# Substitutions in a minibinder against a Lachnospiraceae helix-turn-helix protein

The surface this minibinder covers is a patch of helices and neighboring loops, with exposed hydrophobic side chains among charged and polar ones. It belongs to an HTH (helix-turn-helix) domain-containing protein from Lachnospiraceae bacterium MD329. Every structure and effect on binding here comes from computation, not experiment.

Target sequence: MREKLCVTERRIKMLTLLSVNRQMTRCDLAKEFGVSTRTITRDILYLSHIAPITVKDGNGGGVYLESDFRQYDLYLTDKEENCLYAVMDNLNDDNRDTIKGIIVKFTKNTAFTNQST

Starting binder, 91 residues: SRRRIRRLRSLIRMYRLFLSSPLEKASPEILAEFFEDLIEAFVRVGIDVSEAREALRLSQSPDRSPEIFERIREILERLLRRVERRLEELQ

Predicted complex (target, then binder):
Amino acid sequence: MREKLCVTERRIKMLTLLSVNRQMTRCDLAKEFGVSTRTITRDILYLSHIAPITVKDGNGGGVYLESDFRQYDLYLTDKEENCLYAVMDNLNDDNRDTIKGIIVKFTKNTAFTNQST
Amino acid sequence: SRRRIRRLRSLIRMYRLFLSSPLEKASPEILAEFFEDLIEAFVRVGIDVSEAREALRLSQSPDRSPEIFERIREILERLLRRVERRLEELQ
Repeated sequence: MREKLCVTERRIKMLTLLSVNRQMTRCDLAKEFGVSTRTITRDILYLSHIAPITVKDGNGGGVYLESDFRQYDLYLTDKEENCLYAVMDNLNDDNRDTIKGIIVKFTKNTAFTNQST
Repeated sequence: SRRRIRRLRSLIRMYRLFLSSPLEKASPEILAEFFEDLIEAFVRVGIDVSEAREALRLSQSPDRSPEIFERIREILERLLRRVERRLEELQ
């Protein structure tokens, strides 16, 4: 049974989904969230004020989020991070280095959350 | 409940995105939608809404000077710390 999301939850999850997928249509998004394409268009308009979203019309078009964009909620949860650490000891060096890279990329990074105050 | 915590967590994520954005470039309609959602969430978790309502009123003013948006940003920065503290209390 799919849990019904409030508008804010849907919009945040939409940002997460767009950061992972490079090519999604409004139709794909509508199917994913169980809403109309009109609703998706409204969400995109709202989100485009706070995130670098590009919409290409026509054949081959889609909704894109710039790949460099990050928000706090795109980071690994403590549970996810702990799971990755737990499996690292059983990996070869190549895979261990890959998992370390994932953790560094997706944990909270103090370099950009600098709290000089 | 879990729904209340999840909704507040999503609100904080959206809140931070607005704080990191140029608020003065958002339309009054977008800002109204954001602030009204914020106020509704504050009522549900018991956070005083008077400052959020002030920010909403400022955002709908025909005066869109930098001083107005600096005031709005100051209000939002103070309120974010209260919202984050409230989330910690609920977890």

The binder's first helix lays Met14, Leu17 and Phe18 across the target's Ile12, Tyr46 and Ile50. Its second helix adds Ile30 and Glu33 against target Tyr46. Each design modifies the running best, initially this starting binder.

## Leu17Ala + Lys25Arg

The Leu17Ala + Lys25Arg change seems to hurt predicted binding badly. Binder Leu17 rests against target Ile50, Phe69 and Gln71, while loop residue Lys25 only grazes target His49. The variant has no reliable pose, but losing leucine's hydrophobic bulk is a likelier cause than swapping one positive charge for another.

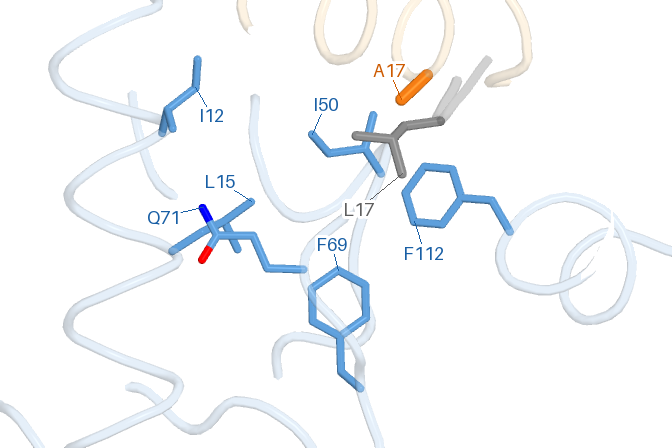
Leu17Ala beside target Ile50, Phe69 and Gln71, with the old side chain gray, the new one orange and target residues blue. In every panel, a dashed line is a polar contact in that particular model; a bond that most other predictions lack is treated as absent in the text.

## Arg16Glu + Phe18Met

With Arg16Glu + Phe18Met, predicted association is strongly disfavored relative to the running best. Binder Arg16 lies against target Tyr72, and Phe18 against target Tyr46 and Ile50. One substitution reverses a charge and the other removes a flat aromatic face; either could explain why no convincing complex emerges.

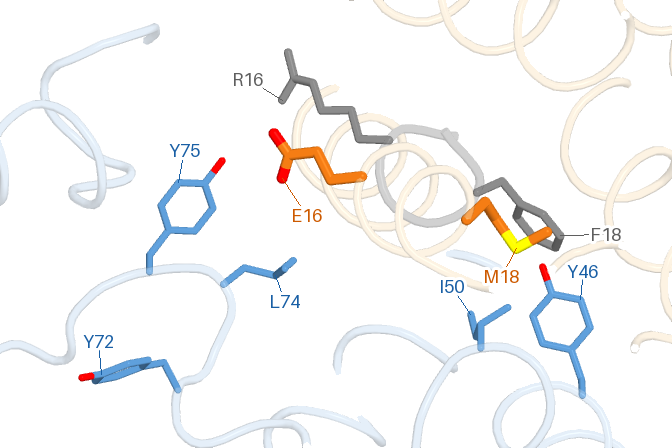
Arg16Glu and Phe18Met near target Tyr46, Ile50 and Tyr72.

## Leu17Ile + Ile30Asn

For Leu17Ile + Ile30Asn, the computed call is strongly unfavorable, and the binder cannot be placed with confidence. Isoleucine keeps position 17 hydrophobic but branches closer to the backbone, which may spoil the fit. Asparagine puts a polar group where binder Ile30 met target Tyr46 and His49.

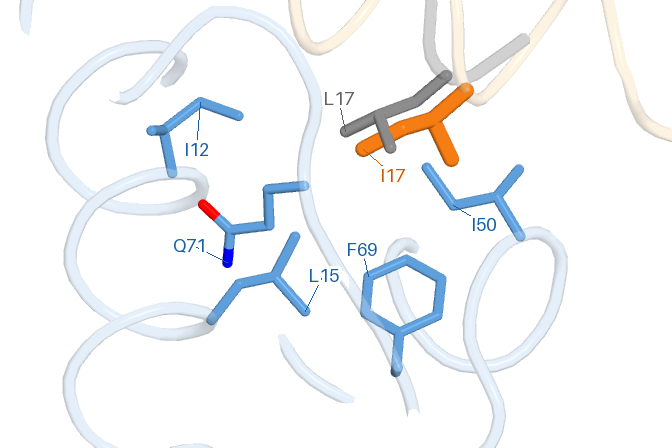
Leu17Ile among target Ile12, Leu15, Ile50, Phe69 and Gln71.

## Ser10Asp + Glu33Leu

Ser10Asp + Glu33Leu appears very damaging to predicted binding, leaving no trustworthy pose. Binder Ser10 sits against target Glu9, so aspartate would bring like charges together. Leucine cannot keep the salt bridge between binder Glu33 and target Arg11.

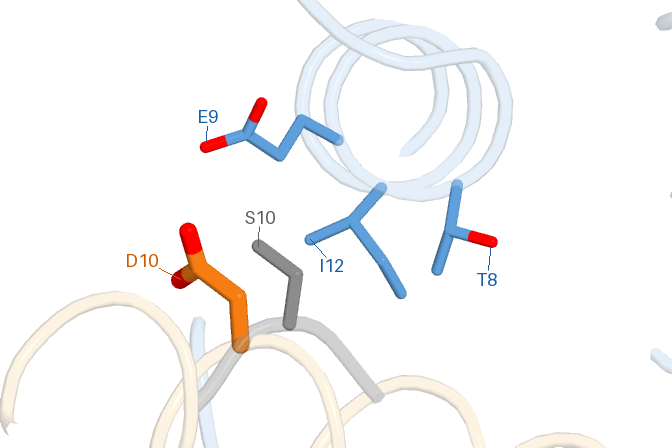
Ser10Asp, laid onto the earlier design's pose, near target Thr8, Glu9 and Ile12.

## Ser21Gln + Ser27Pro

The binder carrying Ser21Gln + Ser27Pro is predicted to associate less well than the running best. In the binder's loop, Gln21 reaches target His49 as well as Ile50, while Pro27 gives up a faint touch on target His49. The pose shifts, trading several contacts and pulling binder Met14 off target Tyr46. Proline's rigidity may contribute.

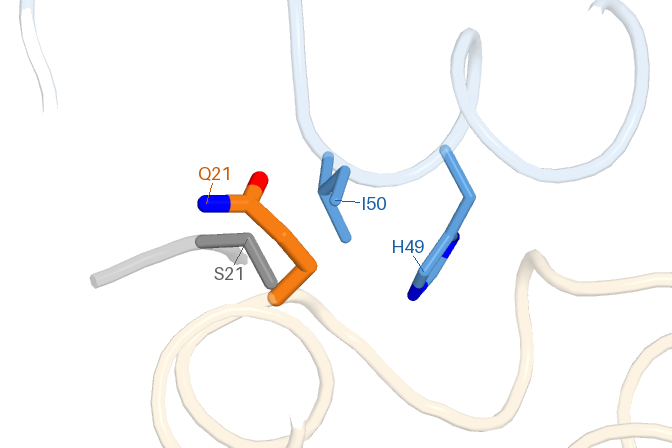
Ser21Gln beside target His49 and Ile50.

## Arg2Glu + Ser10Ala

The computed verdict on Arg2Glu + Ser10Ala is favorable. Binder position 2 makes no lasting target contact before or after, whereas Ala10 touches target Thr8 in addition to Glu9. A small, helix-friendly side chain plausibly suits this close approach, though the charge reversal could also contribute. Both substitutions carry forward into the new running best.

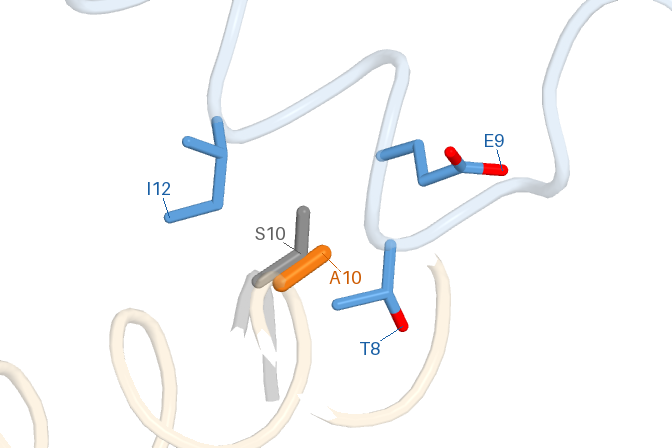
Ser10Ala beside target Thr8, Glu9 and Ile12.

## Arg3Tyr + Leu23Tyr

The Arg3Tyr + Leu23Tyr change seems to weaken modelled binding. Neither original residue holds a steady target contact, and the new rings add little: Tyr3 brushes target Lys4 and Tyr23 finds no partner. Binder Phe18 also loses target Tyr46, which may account for the decline.

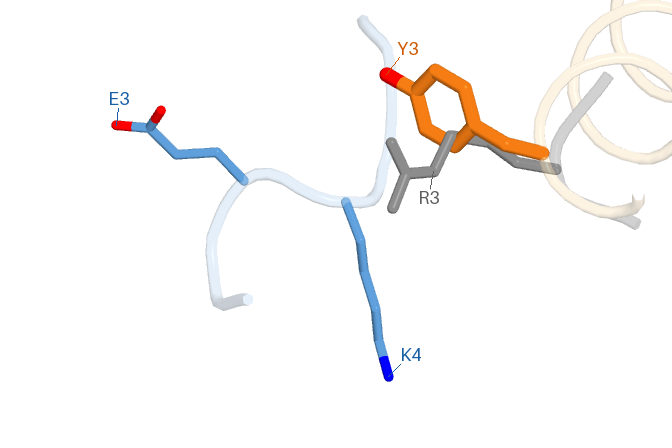
Arg3Tyr near target Glu3 and Lys4.

## Ser21Trp + Pro22Asn

With Ser21Trp + Pro22Asn, predicted association falls far below the running best. Trp21 keeps serine's contact with target Ile50, adds packing against target His49 and hydrogen-bonds to its backbone. Position 22 stays off the target, and binder Arg6 loses target Glu9. These contacts hardly explain so large a drop; removing proline may unsettle the loop.

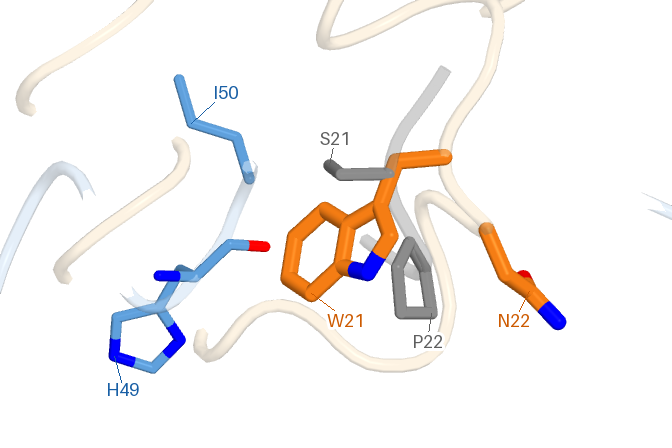
Ser21Trp and Pro22Asn near target His49 and Ile50.

## Arg7Gln + Arg13Glu

For Arg7Gln + Arg13Glu, the prediction is unfavorable. Binder position 7 moves from target Cys6 to Leu5, while position 13 stays against target Ile12. Losing the Cys6 contact, or positive charge near the target's acidic residues, may be the cost.

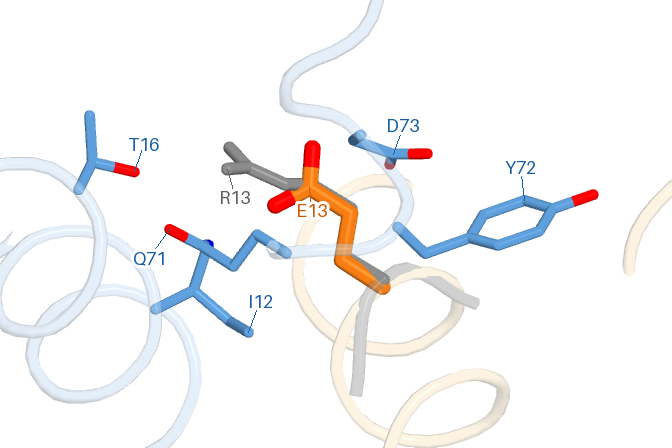
Arg13Glu near target Ile12, Gln71 and Tyr72.

## Arg13Glu + Ser20Arg

The Arg13Glu + Ser20Arg change seems to help predicted binding. Glu13 retains target Ile12 and now packs against and hydrogen-bonds to target Tyr72. Where Ser20 had no steady partner, the long, positive Arg20 forms a salt bridge with target Asp73 and a hydrogen bond to the backbone of target Arg70. Binder Arg6 also pairs with target Glu3.

Since Arg13Glu appeared in the previous design too, Arg20 is the likelier source of the gain, though the two may cooperate. Both join the running best.

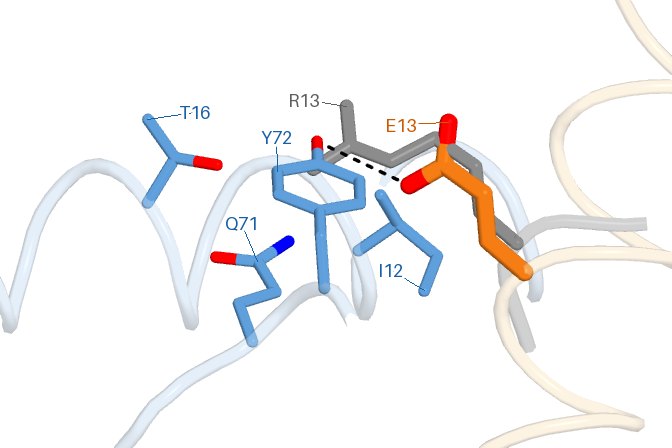
Arg13Glu near target Ile12, Gln71 and Tyr72.

## Arg7Glu + Phe18Thr

For the binder carrying Arg7Glu + Phe18Thr, modelled association is weaker than for the running best. Glu7 only skims target Cys6, where arginine packed. Phe18 covered target Tyr46, His49 and Ile50, but the small threonine scarcely reaches Tyr46 and Ile50, probably leaving that patch underfilled.

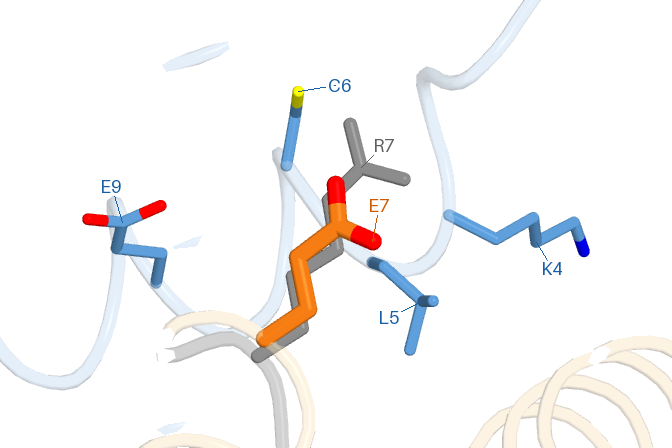
Arg7Glu near target Lys4, Leu5, Cys6 and Glu9.

## Arg20Trp + Leu23Asn

The computed call on Arg20Trp + Leu23Asn is strongly unfavorable, with no dependable pose. Tryptophan cannot reproduce binder Arg20's salt bridge to target Asp73. Binder Leu23 only brushes target His49, so the arginine looks like the greater loss.

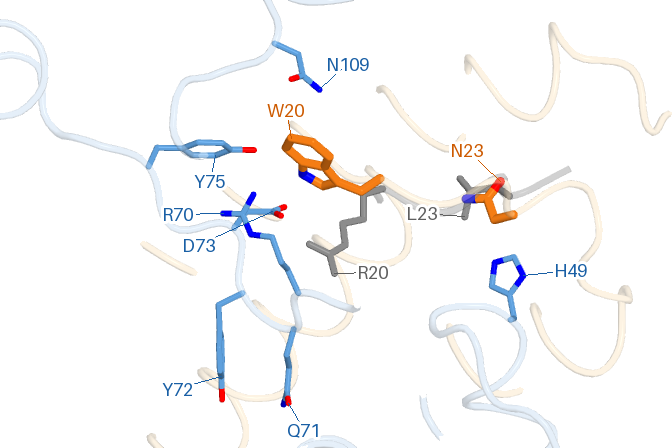
Arg20Trp and Leu23Asn, laid onto the earlier design's pose, near target His49, Arg70 and Asp73.

## Asp37Asn + Ile47Met

Asp37Asn + Ile47Met seems to do little to predicted binding. Binder position 37 now only grazes target Thr8, as either aspartate or asparagine, and position 47 is off the interface. Elsewhere, binder Arg7 gains target Glu9 while binder Ala26 loses target His49. The running best stands.

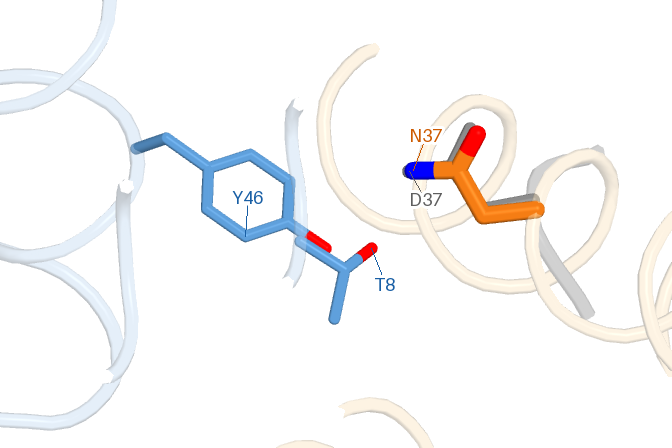
Asp37Asn near target Thr8 and Tyr46.

## Ser21Gln + Asp37Asn

With Ser21Gln + Asp37Asn, predicted association is on par with the running best, which is retained. Gln21 keeps target Ile50 but drops the hydrogen bond and packing that serine now has with target His49. Asn37 remains marginal, and binder Arg20 gains a hydrogen bond to the backbone of target Gln71. Glutamine's tolerance here casts suspicion on Ser27Pro in the earlier pairing, although the background differs.

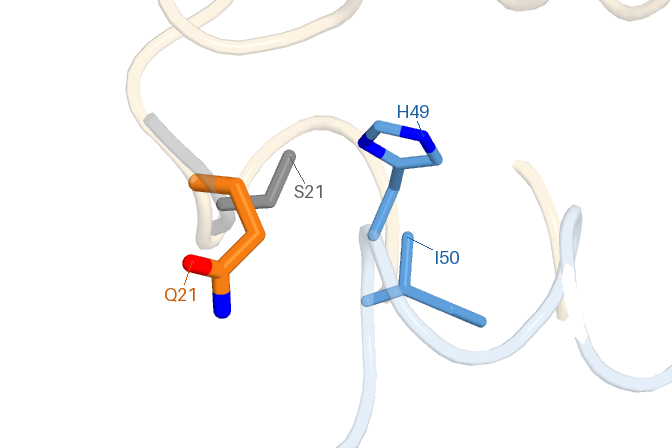
Ser21Gln beside target His49 and Ile50.

## Ala10Asn + Ala26Tyr

For Ala10Asn + Ala26Tyr, the prediction is sharply unfavorable. Asn10 keeps target Glu9 but loses Thr8, while Tyr26 extends from target His49 to Ile50. Despite new polar contacts elsewhere, binder Arg7 leaves target Cys6 and binder Phe18 leaves target Tyr46. Larger side chains may be wedging the surfaces apart.

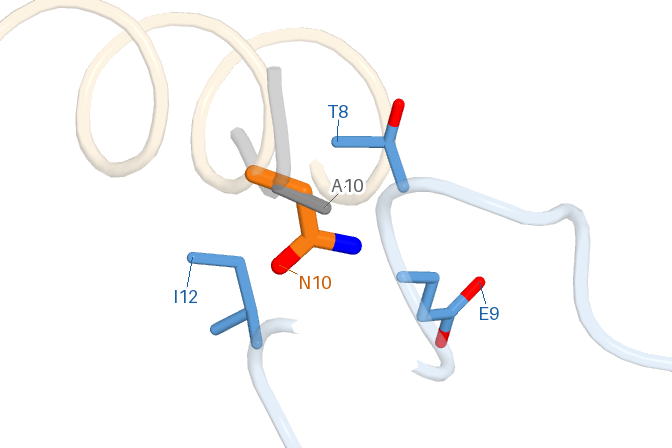
Ala10Asn beside target Thr8, Glu9 and Ile12.

## Arg7Val + Arg20Tyr

The Arg7Val + Arg20Tyr change seems to hurt modelled binding severely. The short Val7 makes only glancing contact with target Cys6 and Glu9. Tyr20 settles against target Tyr75 and Lys108, abandoning the bonds to target Arg70 and Asp73. A new salt bridge from binder Arg3 to target Glu3 apparently cannot compensate.

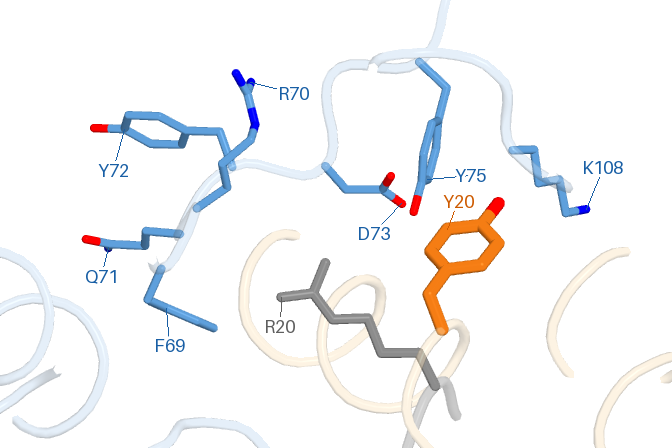
Arg20Tyr near target Arg70, Asp73, Tyr75 and Lys108.

## Ala10His + Arg20Asn

For the binder carrying Ala10His + Arg20Asn, predicted association is heavily disfavored relative to the running best. His10 trades target Thr8 for Ile12, and binder Arg7 again loses target Cys6. The shorter, neutral Asn20 touches target Tyr72 instead of bonding to Arg70 and Asp73. Crowding and lost charge pairing may both matter.

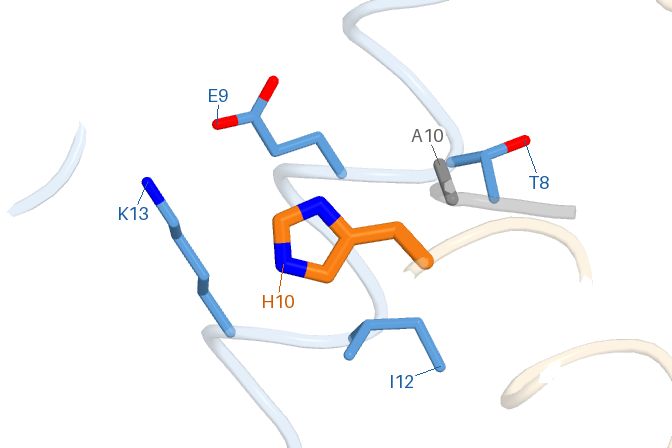
Ala10His near target Thr8, Glu9, Ile12 and Lys13.

## What this target wants from a binder

The best design overall is Arg2Glu + Ser10Ala + Arg13Glu + Ser20Arg, with a confidently modelled interface and better predicted binding than the start.

Final sequence: SERRIRRLRALIEMYRLFLRSPLEKASPEILAEFFEDLIEAFVRVGIDVSEAREALRLSQSPDRSPEIFERIREILERLLRRVERRLEELQ

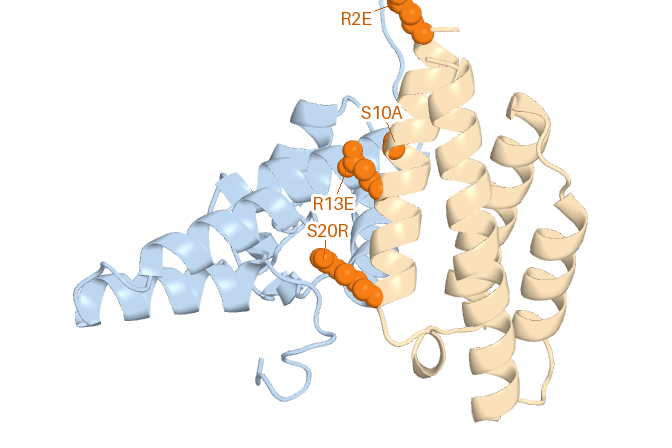
The final complex, with the target pale blue, the binder pale orange and side chains that differ from the start as orange spheres.

Substitutions came in pairs, so single-position preferences are inferences. The predictions favor a hydrophobic center of binder Met14, Leu17, Phe18 and Ile30 over target Ile12, Tyr46 and Ile50. Beside it, they favor a small residue at binder position 10, with alanine fitting against target Thr8 and Glu9.

Around the rim, they favor complementary charges: binder Arg20 for target Asp73, binder Arg6 for target Glu3 and Glu9, and binder Glu33 for target Arg11 and Arg42. Binder Arg7 covers target Cys6, and binder Glu13, alongside Arg20, hydrogen-bonds to target Tyr72. Binder positions 37 and 47 appear tolerant of the modest changes tried.

The predictions argue against shrinking the hydrophobic center, enlarging position 10, or replacing Arg7 or Arg20. Designs that add aromatic bulk or alter prolines in the binder loop beside target His49 also fare poorly, even when they gain contacts.